# A VH/VL binder on a DUF5615 domain protein: substitutions across the interface

## The starting interface

The target was a DUF5615 domain-containing protein from Terriglobia; the sequence shown may be one domain of it. The binder was an antibody Fv made of a heavy (VH) and a light (VL) variable domain. Every structure and every binding effect described here was computed, and nothing was measured. Residues are numbered sequentially along each chain as shown.

Target sequence: MRARLLADADLRYGIVRGLRRREPTVDFQPSQRLIADGVEDPDVLALAAGLERVLVSHDFRTMPGHFYRFLEFRQSPGVILIPQMMPIGQAVEELQMAWACKEAEEFRNQITYLPL

Starting design: VH: EVQLQESGPSLVKPSQTLSLTCSVTGDSVTSNAWSWIRKFPGNKLEYMGYIGYKGKTKYHPSLKSRISITRDTSKNQYYLQLNSVTTEDTATYYCAREELDYWGQGTSVTVSS VL: DIVLTQSPATLSVTPGDSVSLSCRASQSVAVFLHWYQQKSHESPRLLIKYADYSVSGIPSRFSGSGSGTDFTLSINSVETEDFGMYFCQQGFNFRYTFGGGTKLEIK

This is the structural model for those sequences.
Amino acid sequence: MRARLLADADLRYGIVRGLRRREPTVDFQPSQRLIADGVEDPDVLALAAGLERVLVSHDFRTMPGHFYRFLEFRQSPGVILIPQMMPIGQAVEELQMAWACKEAEEFRNQITYLPL
Amino acid sequence: EVQLQESGPSLVKPSQTLSLTCSVTGDSVTSNAWSWIRKFPGNKLEYMGYIGYKGKTKYHPSLKSRISITRDTSKNQYYLQLNSVTTEDTATYYCAREELDYWGQGTSVTVSS
Amino acid sequence: DIVLTQSPATLSVTPGDSVSLSCRASQSVAVFLHWYQQKSHESPRLLIKYADYSVSGIPSRFSGSGSGTDFTLSINSVETEDFGMYFCQQGFNFRYTFGGGTKLEIK
């Protein structure tokens, strides 16, 4: 099974759009209606887990610490981290490769750092 | 299919400890987080707490001094202990998977002299 | 704690009517609001999770909407098996609370 994805609030939308164009069957939920202002990383991780989606984020600084604390109590579908400065075209290519080449279960309880 | 079943006494005297067991089938207590919830007379529901898949717990602040949730992975069971009960602890007690998608049948507990 | 206020307390309807049940949170719970049905002598049954996500095995006549503080459960064309209690529950910030319930009863 291919992973279902959730975009963190800070994920550049060009990445979501670019992957959808390249992979029309991808289930990639944008953040806008689901992640309002004031929703902190632990609740974002809880939302992603409850929706059975791998969280895609730019937050290299604080997300890893929150993720490992989350795993002390709950399992996670996983997190994919993309550098903020990675050009959108490269980010889409790297995300497409990770999504296409890995089963959903291979992301479970792990952080997948891009580029691969 | 995931199934949960509560067991324990139906009557407990004030000041004693209420002890309940939840038996889980169709899933492992080490693969998920597991909750206790109670329903008071009058249909008021209260979330009591959970035990995480690695064994760590989180409790409702009002119960934190009296509650303990534990598990036995070899029996695939988890437990509720509630100390120093009063008549206000009379309720139907439910075990449930932490996402509250699977619930036990509930067990009625009366606290009375 | 976040208080969930459900209204009305009782809703009397004829089978075939369409109804809406309200749940209001004392502060924003984002989309962390879930709906349950509980019939007499049964355990609660999850209907809708995260405001509007359908749960497998739940009839399509049940739907949810809302975010933040105001949430609605809609039942399109109530059936006789739908009578019972309905609760909302929030899990924002890992502090789970329940609403007081709405009783759906036959008119």
């Amino acid at each position: 099974m291919r992973a279902r994805l959730l975009a963190d609030a800070d994920l550049r939308y060009g990445i979501v759009r670019g992957l959808r164009r390249r992979e029309p069957t991808v289930d990639f939920q944008p953040s806008q209606r689901l992640i309002a202002d004031g929703v902190e990383d632990p609740d974002v991780l809880a939302l992603a887990a409850g929706l059975e989606r791998v969280l895609v984020s730019h937050d290299f600084r604080t997300m890893p610490g929150h993720f490992y604390r989350f795993l002390e109590f709950r399992q996670s579908p996983g997190v994919i981290l993309i550098p903020q400065m990675m050009p959108i075209g490269q980010a889409v290519e790297e995300l497409q490769m990770a999504w296409a080449c890995k089963e959903a279960e291979e992301f479970r309880n792990q952080i997948t750092y891009l580029p691969l | 299919e995931v199934q949960l079943q509560e067991s324990g006494p139906s009557l407990v005297k004030p000041s004693q400890t209420l002890s309940l067991t939840c038996s889980v089938t169709g899933d492992s207590v080490t693969s998920n987080a597991w909750s206790w919830i109670r329903k008071f007379p009058g249909n008021k529901l209260e979330y009591m707490g959970y035990i995480g898949y690695k064994g760590k717990t989180k409790y409702h602040p009002s119960l934190k001094s009296r509650i303990s949730i534990t598990r036995d992975t070899s029996k695939n069971q988890y437990y509720l202990q509630l100390n120093s009960v009063t008549t206000e602890d009379t309720a139907t007690y439910y075990c449930a998977r932490e996402e509250l998608d699977y619930w036990g049948q509930g067990t009625s507990v009366t606290v009375s002299s | 704690d976040i208080v969930l206020t459900q209204s009305p307390a009782t809703l009397s309807v004829t089978p075939g009517d369409s109804v809406s049940l309200s749940c209001r949170a004392s502060q924003s719970v984002a989309v962390f609001l879930h709906w349950y049905q509980q019939k007499s002598h049964e355990s609660p049954r999850l209907l809708i999770k995260y405001a509007d996500y359908s749960v497998s095995g739940i009839p399509s006549r049940f739907s949810g909407s809302g975010s933040g503080t105001d949430f609605t459960l809609s039942i399109n064309s109530v059936e006789t098996e739908d009578f019972g209690m309905y609760f909302c529950q929030q899990g924002f910030n890992f502090r789970y609370t329940f609403g007081g319930g709405t009783k759906l009863e036959i008119k």

In the starting model, VH covered the target stretch from Leu71 to Gln75. VH Tyr53, in CDR-H2, packed on Leu71, Phe73, Arg74 and Gln75. Its side chain hydrogen-bonded to the backbone of Leu71, and its backbone paired with that of Phe73. VH Tyr50 packed on Phe73, and the VH Ser31 backbone hydrogen-bonded to Gln75. Two salt bridges joined VH Lys56 to Glu72 and VH Glu98 to Arg74.

VL lay mainly over the target helix that includes Pro42 to Leu51. VL Phe32 packed on Asp43 and Leu47, VL Tyr50 on Leu47, Gly50 and Leu51, and VL Tyr53 on Leu51. In CDR-L3, VL Phe92 packed on Asp43, the VL Asn93 backbone hydrogen-bonded to Asp43, and VL Phe94 packed on Pro42, Ala46 and Phe70.

## The Leu71–Gln75 stretch and the light-chain loops beside it

The first design combined VH K58R in CDR-H2 with VL F92L in CDR-L3. The modelled interaction got stronger, and both substitutions were carried forward. VH Lys58 had made no steady contact, and Arg58 only grazed Phe73. VL Leu92 kept the packing on Asp43, while nearby VL Tyr53 gained packing on Leu34. These small changes do not settle the cause; leucine's smaller side chain may have been easier to accommodate.

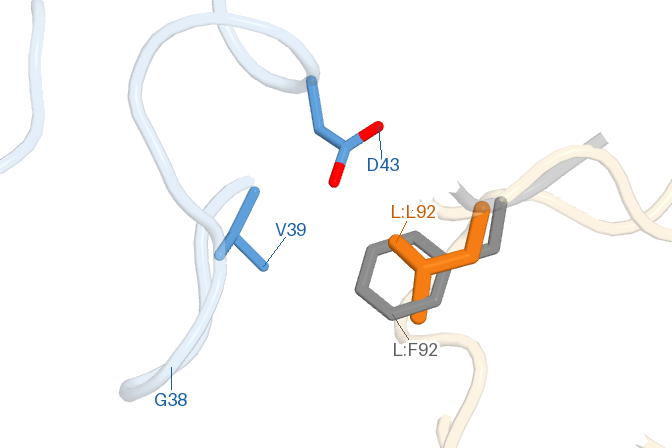
Close-up of VL F92L, with the old side chain in gray, the new one in orange and target residues Gly38, Val39 and Asp43 in blue. The close-ups each come from a single predicted structure, whose polar contacts are dashed; the text counts only contacts that most of the models share.

Next came VH S31N/Y53F, in CDR-H1 and CDR-H2. Predicted affinity was essentially unchanged, so the incumbent stayed. The residue 31 backbone still hydrogen-bonded to Gln75. Phe53 lost the tyrosine side chain's hydrogen bond to the Leu71 backbone but kept all the packing and the backbone pairing with Phe73. This suggests that the aromatic ring mattered more than the hydroxyl, although the Asn31 change could have masked a small loss.

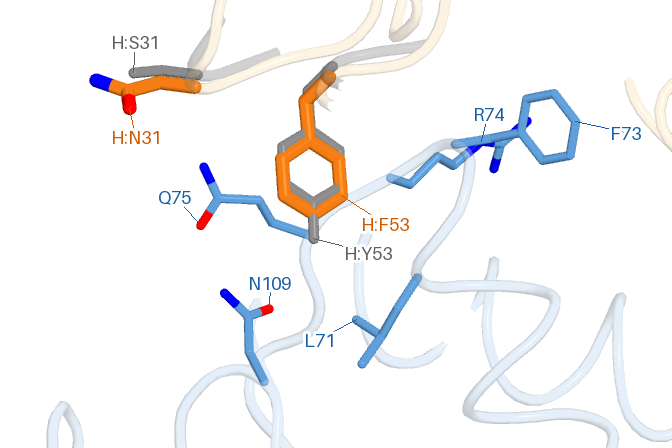
Close-up of VH Y53F and S31N beside target residues Leu71, Phe73, Arg74, Gln75 and Asn109.

VL D52E, in CDR-L2, was tested alone. It left the modelled interaction about as strong as before, and the incumbent was retained. Aspartate and glutamate both formed a salt bridge with Arg33 of the target, so the conserved negative charge probably explains the similar result. VL Tyr53 lost a hydrogen bond to Gln29, with no evident penalty.

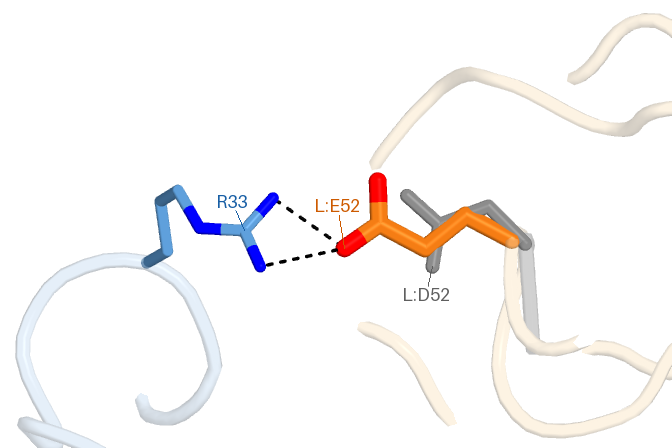
Close-up of VL D52E and target residue Arg33.

The following design paired VH Y53H with VL V31Y, the latter in CDR-L1. It was expected to reduce affinity and was set aside. VH His53 kept the hydrogen bond to the Leu71 backbone and the pairing with Phe73, but no longer packed on Leu71 or Gln75. VL Tyr31 packed on Leu34, just as valine had. New packing by VH Lys54 on Glu72 and by VH Glu99 on Arg74 did not offset the predicted loss. Histidine's smaller, more polar ring may have covered this surface less well than tyrosine.

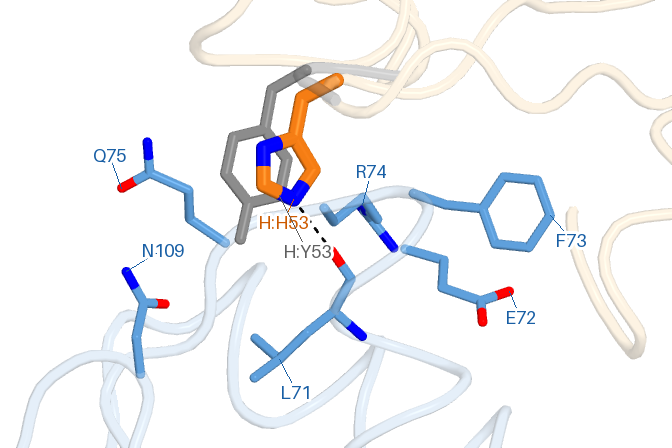
Close-up of VH Y53H beside target residues Leu71, Glu72, Phe73, Arg74, Gln75 and Asn109.

VL G91S, in CDR-L3, was another single substitution. It was expected to enhance affinity and joined the incumbent. Because nothing else changed, the predicted gain belongs to this position, yet the contacts do not explain it: glycine and serine alike only grazed Asp43.

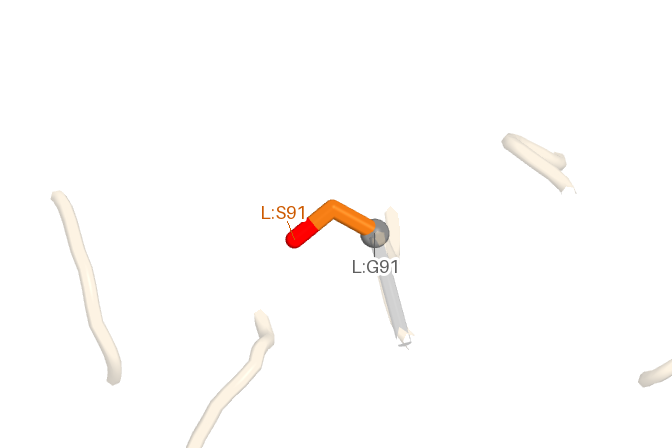
Close-up of VL G91S, where no target residue is close enough to be drawn.

VH positions 31 and 53 were then changed together again, as S31Q/Y53W. The modelled interaction strengthened, and this pair was carried forward too. The residue 31 backbone kept its hydrogen bond to Gln75, and the Gln31 side chain added another. Trp53 preserved the hydrogen bond to the Leu71 backbone, the pairing with Phe73 and the packing on Phe73, Arg74 and Gln75. Tryptophan's larger aromatic surface may have helped, but the separate contributions of the two substitutions are unknown.

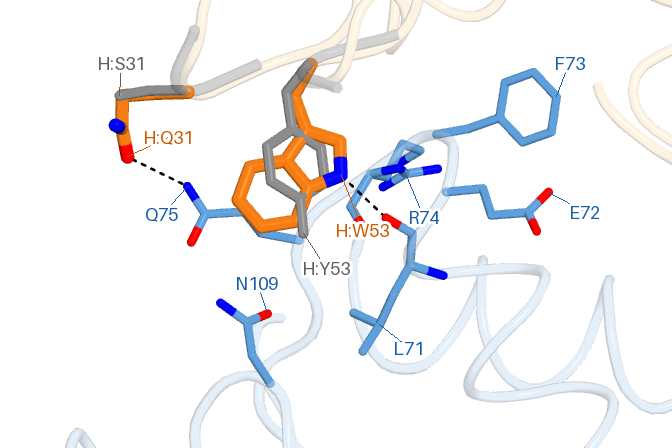
Close-up of VH Y53W and S31Q beside target residues Leu71, Glu72, Phe73, Arg74, Gln75 and Asn109.

## Charges near Glu72 and Arg74, and CDR-L2 on the helix

VH Y50A/E98K altered CDR-H2 and CDR-H3. The modelled interaction became weaker, so neither substitution was kept. Ala50 still packed on Phe73, as did the new Lys98, and VH Ala33 added packing there. However, the salt bridge from Glu98 to Arg74 was replaced by two positive charges close together, a likely source of the predicted loss. Several VL contacts also disappeared, including the hydrogen bond from the Tyr50 side chain to the Ala46 backbone.

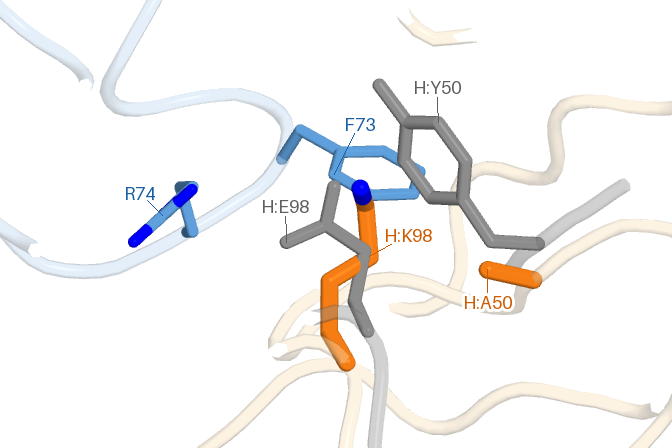
Close-up of VH E98K and Y50A beside target residues Phe73 and Arg74.

VH K56N was joined with VL Y50Q. This design was expected to reduce affinity sharply, and the incumbent was unchanged. VH Asn56 still packed on Phe73 but lost the salt bridge with Glu72. VL Gln50 packed only on Leu47, giving up Gly50, Leu51 and the hydrogen bond to the Ala46 backbone. The VL Asp52 salt bridge with Arg33 also vanished, as did contacts from VL Tyr53 to Gln29 and Leu34. Losing a charge partner and an aromatic ring together plausibly accounts for the size of the drop, but not for how it was divided.

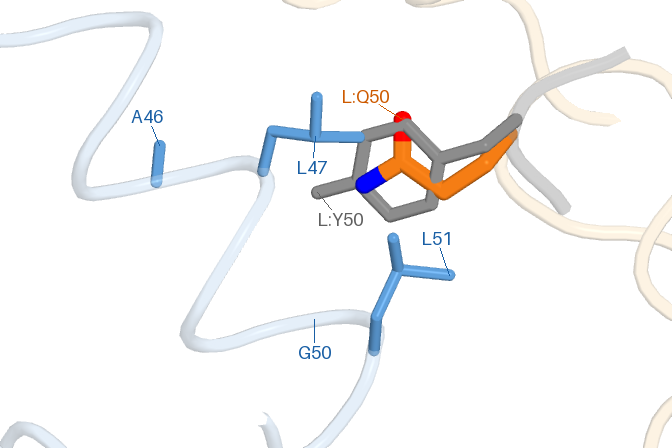
Close-up of VL Y50Q beside target residues Ala46, Leu47, Gly50 and Leu51.

A different pair, VH K54L with VL Y50F, made no clear difference to predicted affinity and was not adopted. VH residue 54 only brushed Leu71 and Glu72, whether lysine or leucine. VL Phe50 lost the hydrogen bond to the Ala46 backbone but kept its packing on Leu47, Gly50 and Leu51, while VL Phe94 gained packing on Phe70. The retained ring may explain why losing the hydroxyl cost so little.

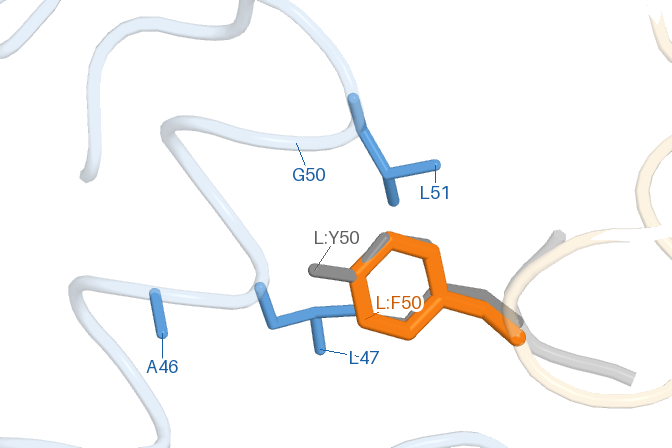
Close-up of VL Y50F beside target residues Ala46, Leu47, Gly50 and Leu51.

VL Y50V/Y53I replaced both CDR-L2 tyrosines with aliphatic residues. The modelled interaction weakened, and both tyrosines remained in the incumbent. Val50 packed only on Leu47. Ile53 lost the hydrogen bond to Gln29 and the packing on Leu34, and merely grazed Leu51. The smaller, non-aromatic side chains probably covered less of the target, though the pair does not show which replacement cost more.

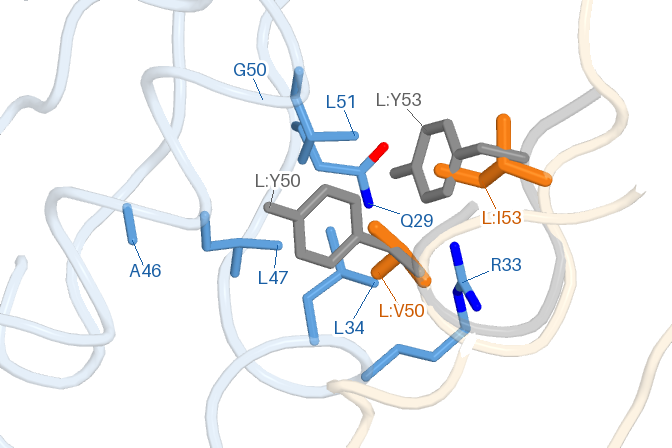
Close-up of VL Y50V and Y53I beside target residues Gln29, Arg33, Leu34, Ala46, Leu47, Gly50 and Leu51.

## CDR-L3 at Pro42 and Asp43, and the surrounding loops

VH W53Y and VL L92F restored the starting residues at two positions. Together they were expected to reduce affinity, and the incumbent kept Trp53 and Leu92. VH Tyr53 held the same hydrogen bonds and even packed on Leu71 as well, while VL Phe92 still packed on Asp43. Elsewhere, VL Tyr50 lost its hydrogen bond to the Ala46 backbone and VL Phe94 its packing on Pro42 and Ala46. The bulkier Phe92 may have disturbed these VL contacts, but the pairing leaves this uncertain.

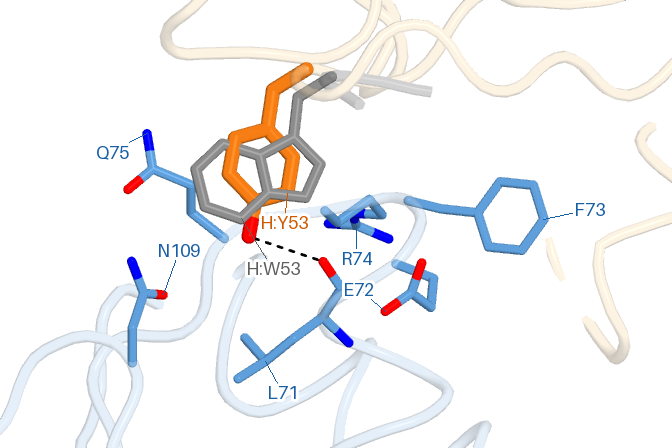
Close-up of VH W53Y beside target residues Leu71, Glu72, Phe73, Arg74, Gln75 and Asn109.

VH E99R in CDR-H3 and VL D52T in CDR-L2 were tried together. Predicted affinity barely moved, so the incumbent stood. VH Arg99 lost the packing and salt bridge with Arg74 and grazed Ala49 and Gly50 instead. VL Thr52 lost the salt bridge with Arg33. VL Phe94 gained packing on Arg74. Neither salt bridge appeared essential in this setting, perhaps because other contacts compensated.

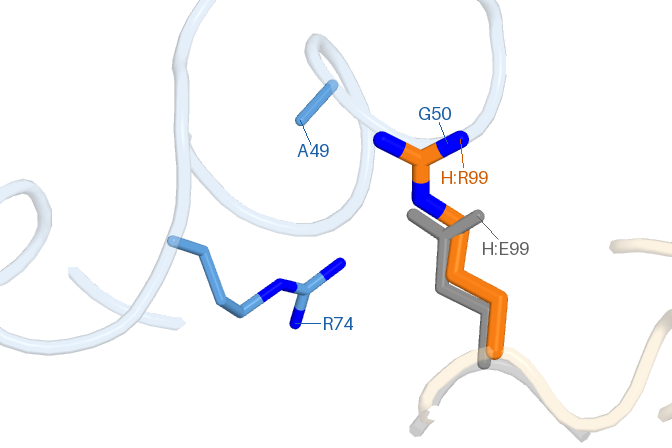
Close-up of VH E99R beside target residues Ala49, Gly50 and Arg74.

VL L92F/F94L changed two nearby CDR-L3 residues. The modelled interaction was weaker than the incumbent's, and the pair was dropped. Phe92 packed on Asp43, as leucine had, but Leu94 only grazed Asp43 and Ala46, where Phe94 had packed on Pro42 and Ala46. The lost aromatic surface at position 94 is a plausible contributor, although Phe92 may also have mattered.

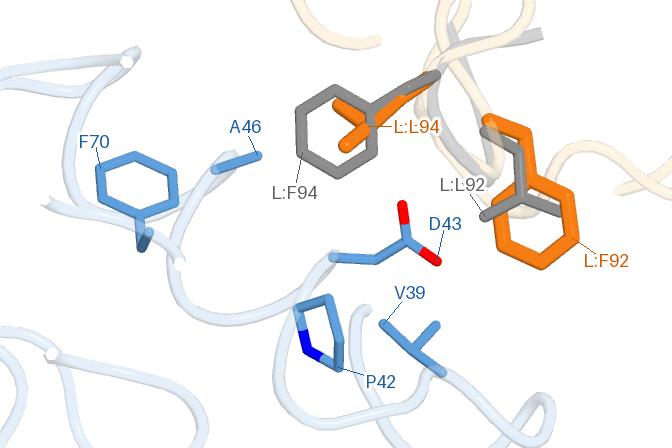
Close-up of VL F94L and L92F beside target residues Val39, Pro42, Asp43, Ala46 and Phe70.

VH A33R, in CDR-H1, accompanied VL N93S. A large loss of affinity was predicted, and neither substitution was retained. VH Arg33 packed on Phe73 and Arg74, where alanine had only grazed them, but it brought a positive charge close to that of Arg74. VL Ser93 lost the backbone hydrogen bond to Asp43, and VL Tyr50 and Phe94 lost contacts with the helix. Charge repulsion probably contributed, but the pair does not isolate it.

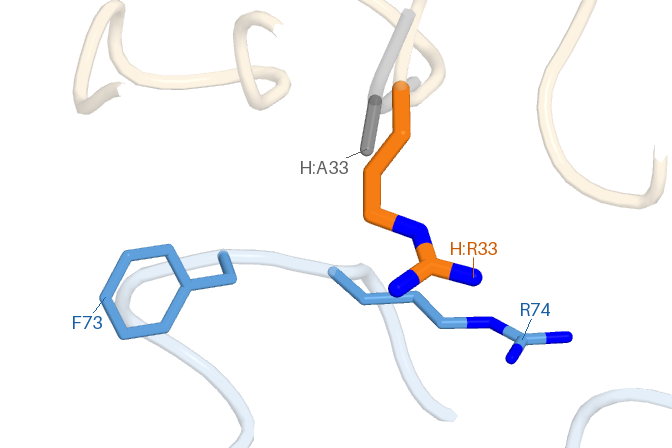
Close-up of VH A33R beside target residues Phe73 and Arg74.

VH G52W in CDR-H2 was combined with VL F32I in CDR-L1. The design was expected to reduce affinity, leaving the incumbent in place. VH Trp52 gained a hydrogen bond to Glu72 and packing on Glu72 and Phe73. Meanwhile, VH Gln31 lost both hydrogen bonds to Gln75, and VH Trp53 lost the one to the Leu71 backbone. VL Ile32 kept Asp43 but lost Val39 and Leu47. Tryptophan's bulk may have disrupted neighboring VH contacts, with the smaller Ile32 a second possible cause.

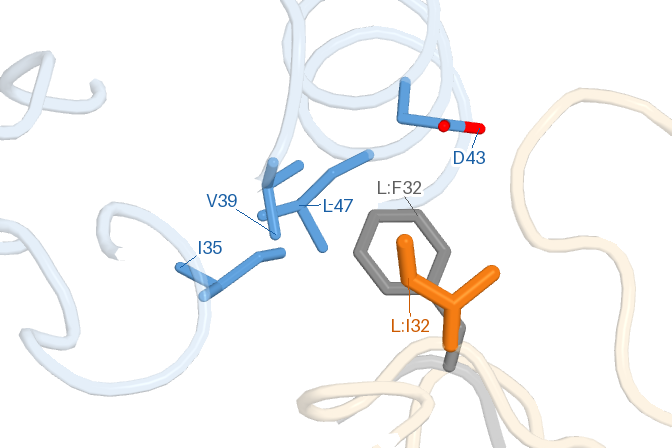
Close-up of VL F32I beside target residues Ile35, Val39, Asp43 and Leu47.

## The final design

The overall best carried VH S31Q/Y53W/K58R and VL G91S/F92L. Its modelled interaction was far stronger than that of the starting design, and its predicted interface was confident.

Final design: VH: EVQLQESGPSLVKPSQTLSLTCSVTGDSVTQNAWSWIRKFPGNKLEYMGYIGWKGKTRYHPSLKSRISITRDTSKNQYYLQLNSVTTEDTATYYCAREELDYWGQGTSVTVSS VL: DIVLTQSPATLSVTPGDSVSLSCRASQSVAVFLHWYQQKSHESPRLLIKYADYSVSGIPSRFSGSGSGTDFTLSINSVETEDFGMYFCQQSLNFRYTFGGGTKLEIK

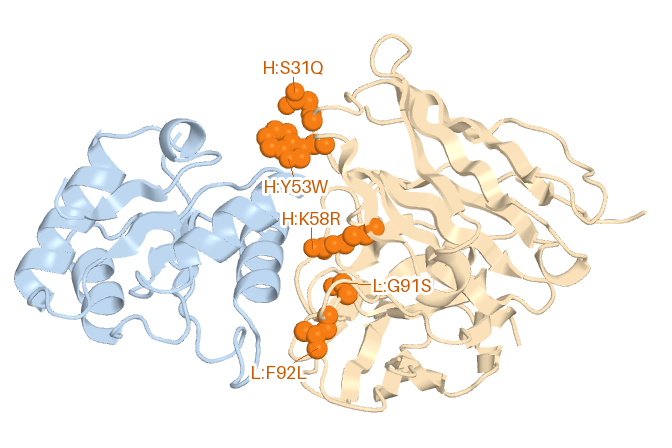
The whole final complex, with the target in pale blue, the binder in pale orange and the side chains that differ from the start as orange spheres.

## What this target wants from a binder

On the VH side, the predictions favored a large aromatic residue at position 53, against Leu71 to Gln75. Tryptophan came out ahead in paired tests, phenylalanine roughly matched tyrosine, and histidine appeared in a weaker pair. Glutamine at 31 could add a side-chain hydrogen bond to Gln75, but its own effect was not isolated.

Charge had to suit the target locally. Lys56 opposite Glu72 and Glu98 opposite Arg74 were worth keeping, and added positive charge beside Arg74 was best avoided. Those warnings came from paired substitutions. The acidic residues at VH 99 and VL 52 seemed more replaceable. Small residues at VH 33 and 52 also looked prudent.

On the VL side, the helix favored an aromatic residue at position 50, where phenylalanine could stand in for tyrosine. Keeping Tyr53, Phe32 and Phe94 was the safer choice, since smaller aliphatic replacements appeared only in weaker pairs. Leucine at 92 was consistently preferred to phenylalanine, though never tested alone. Asn93 was worth keeping for its backbone hydrogen bond to Asp43. Serine at 91 had the clearest individual support, even though its contacts gave no reason for the predicted gain.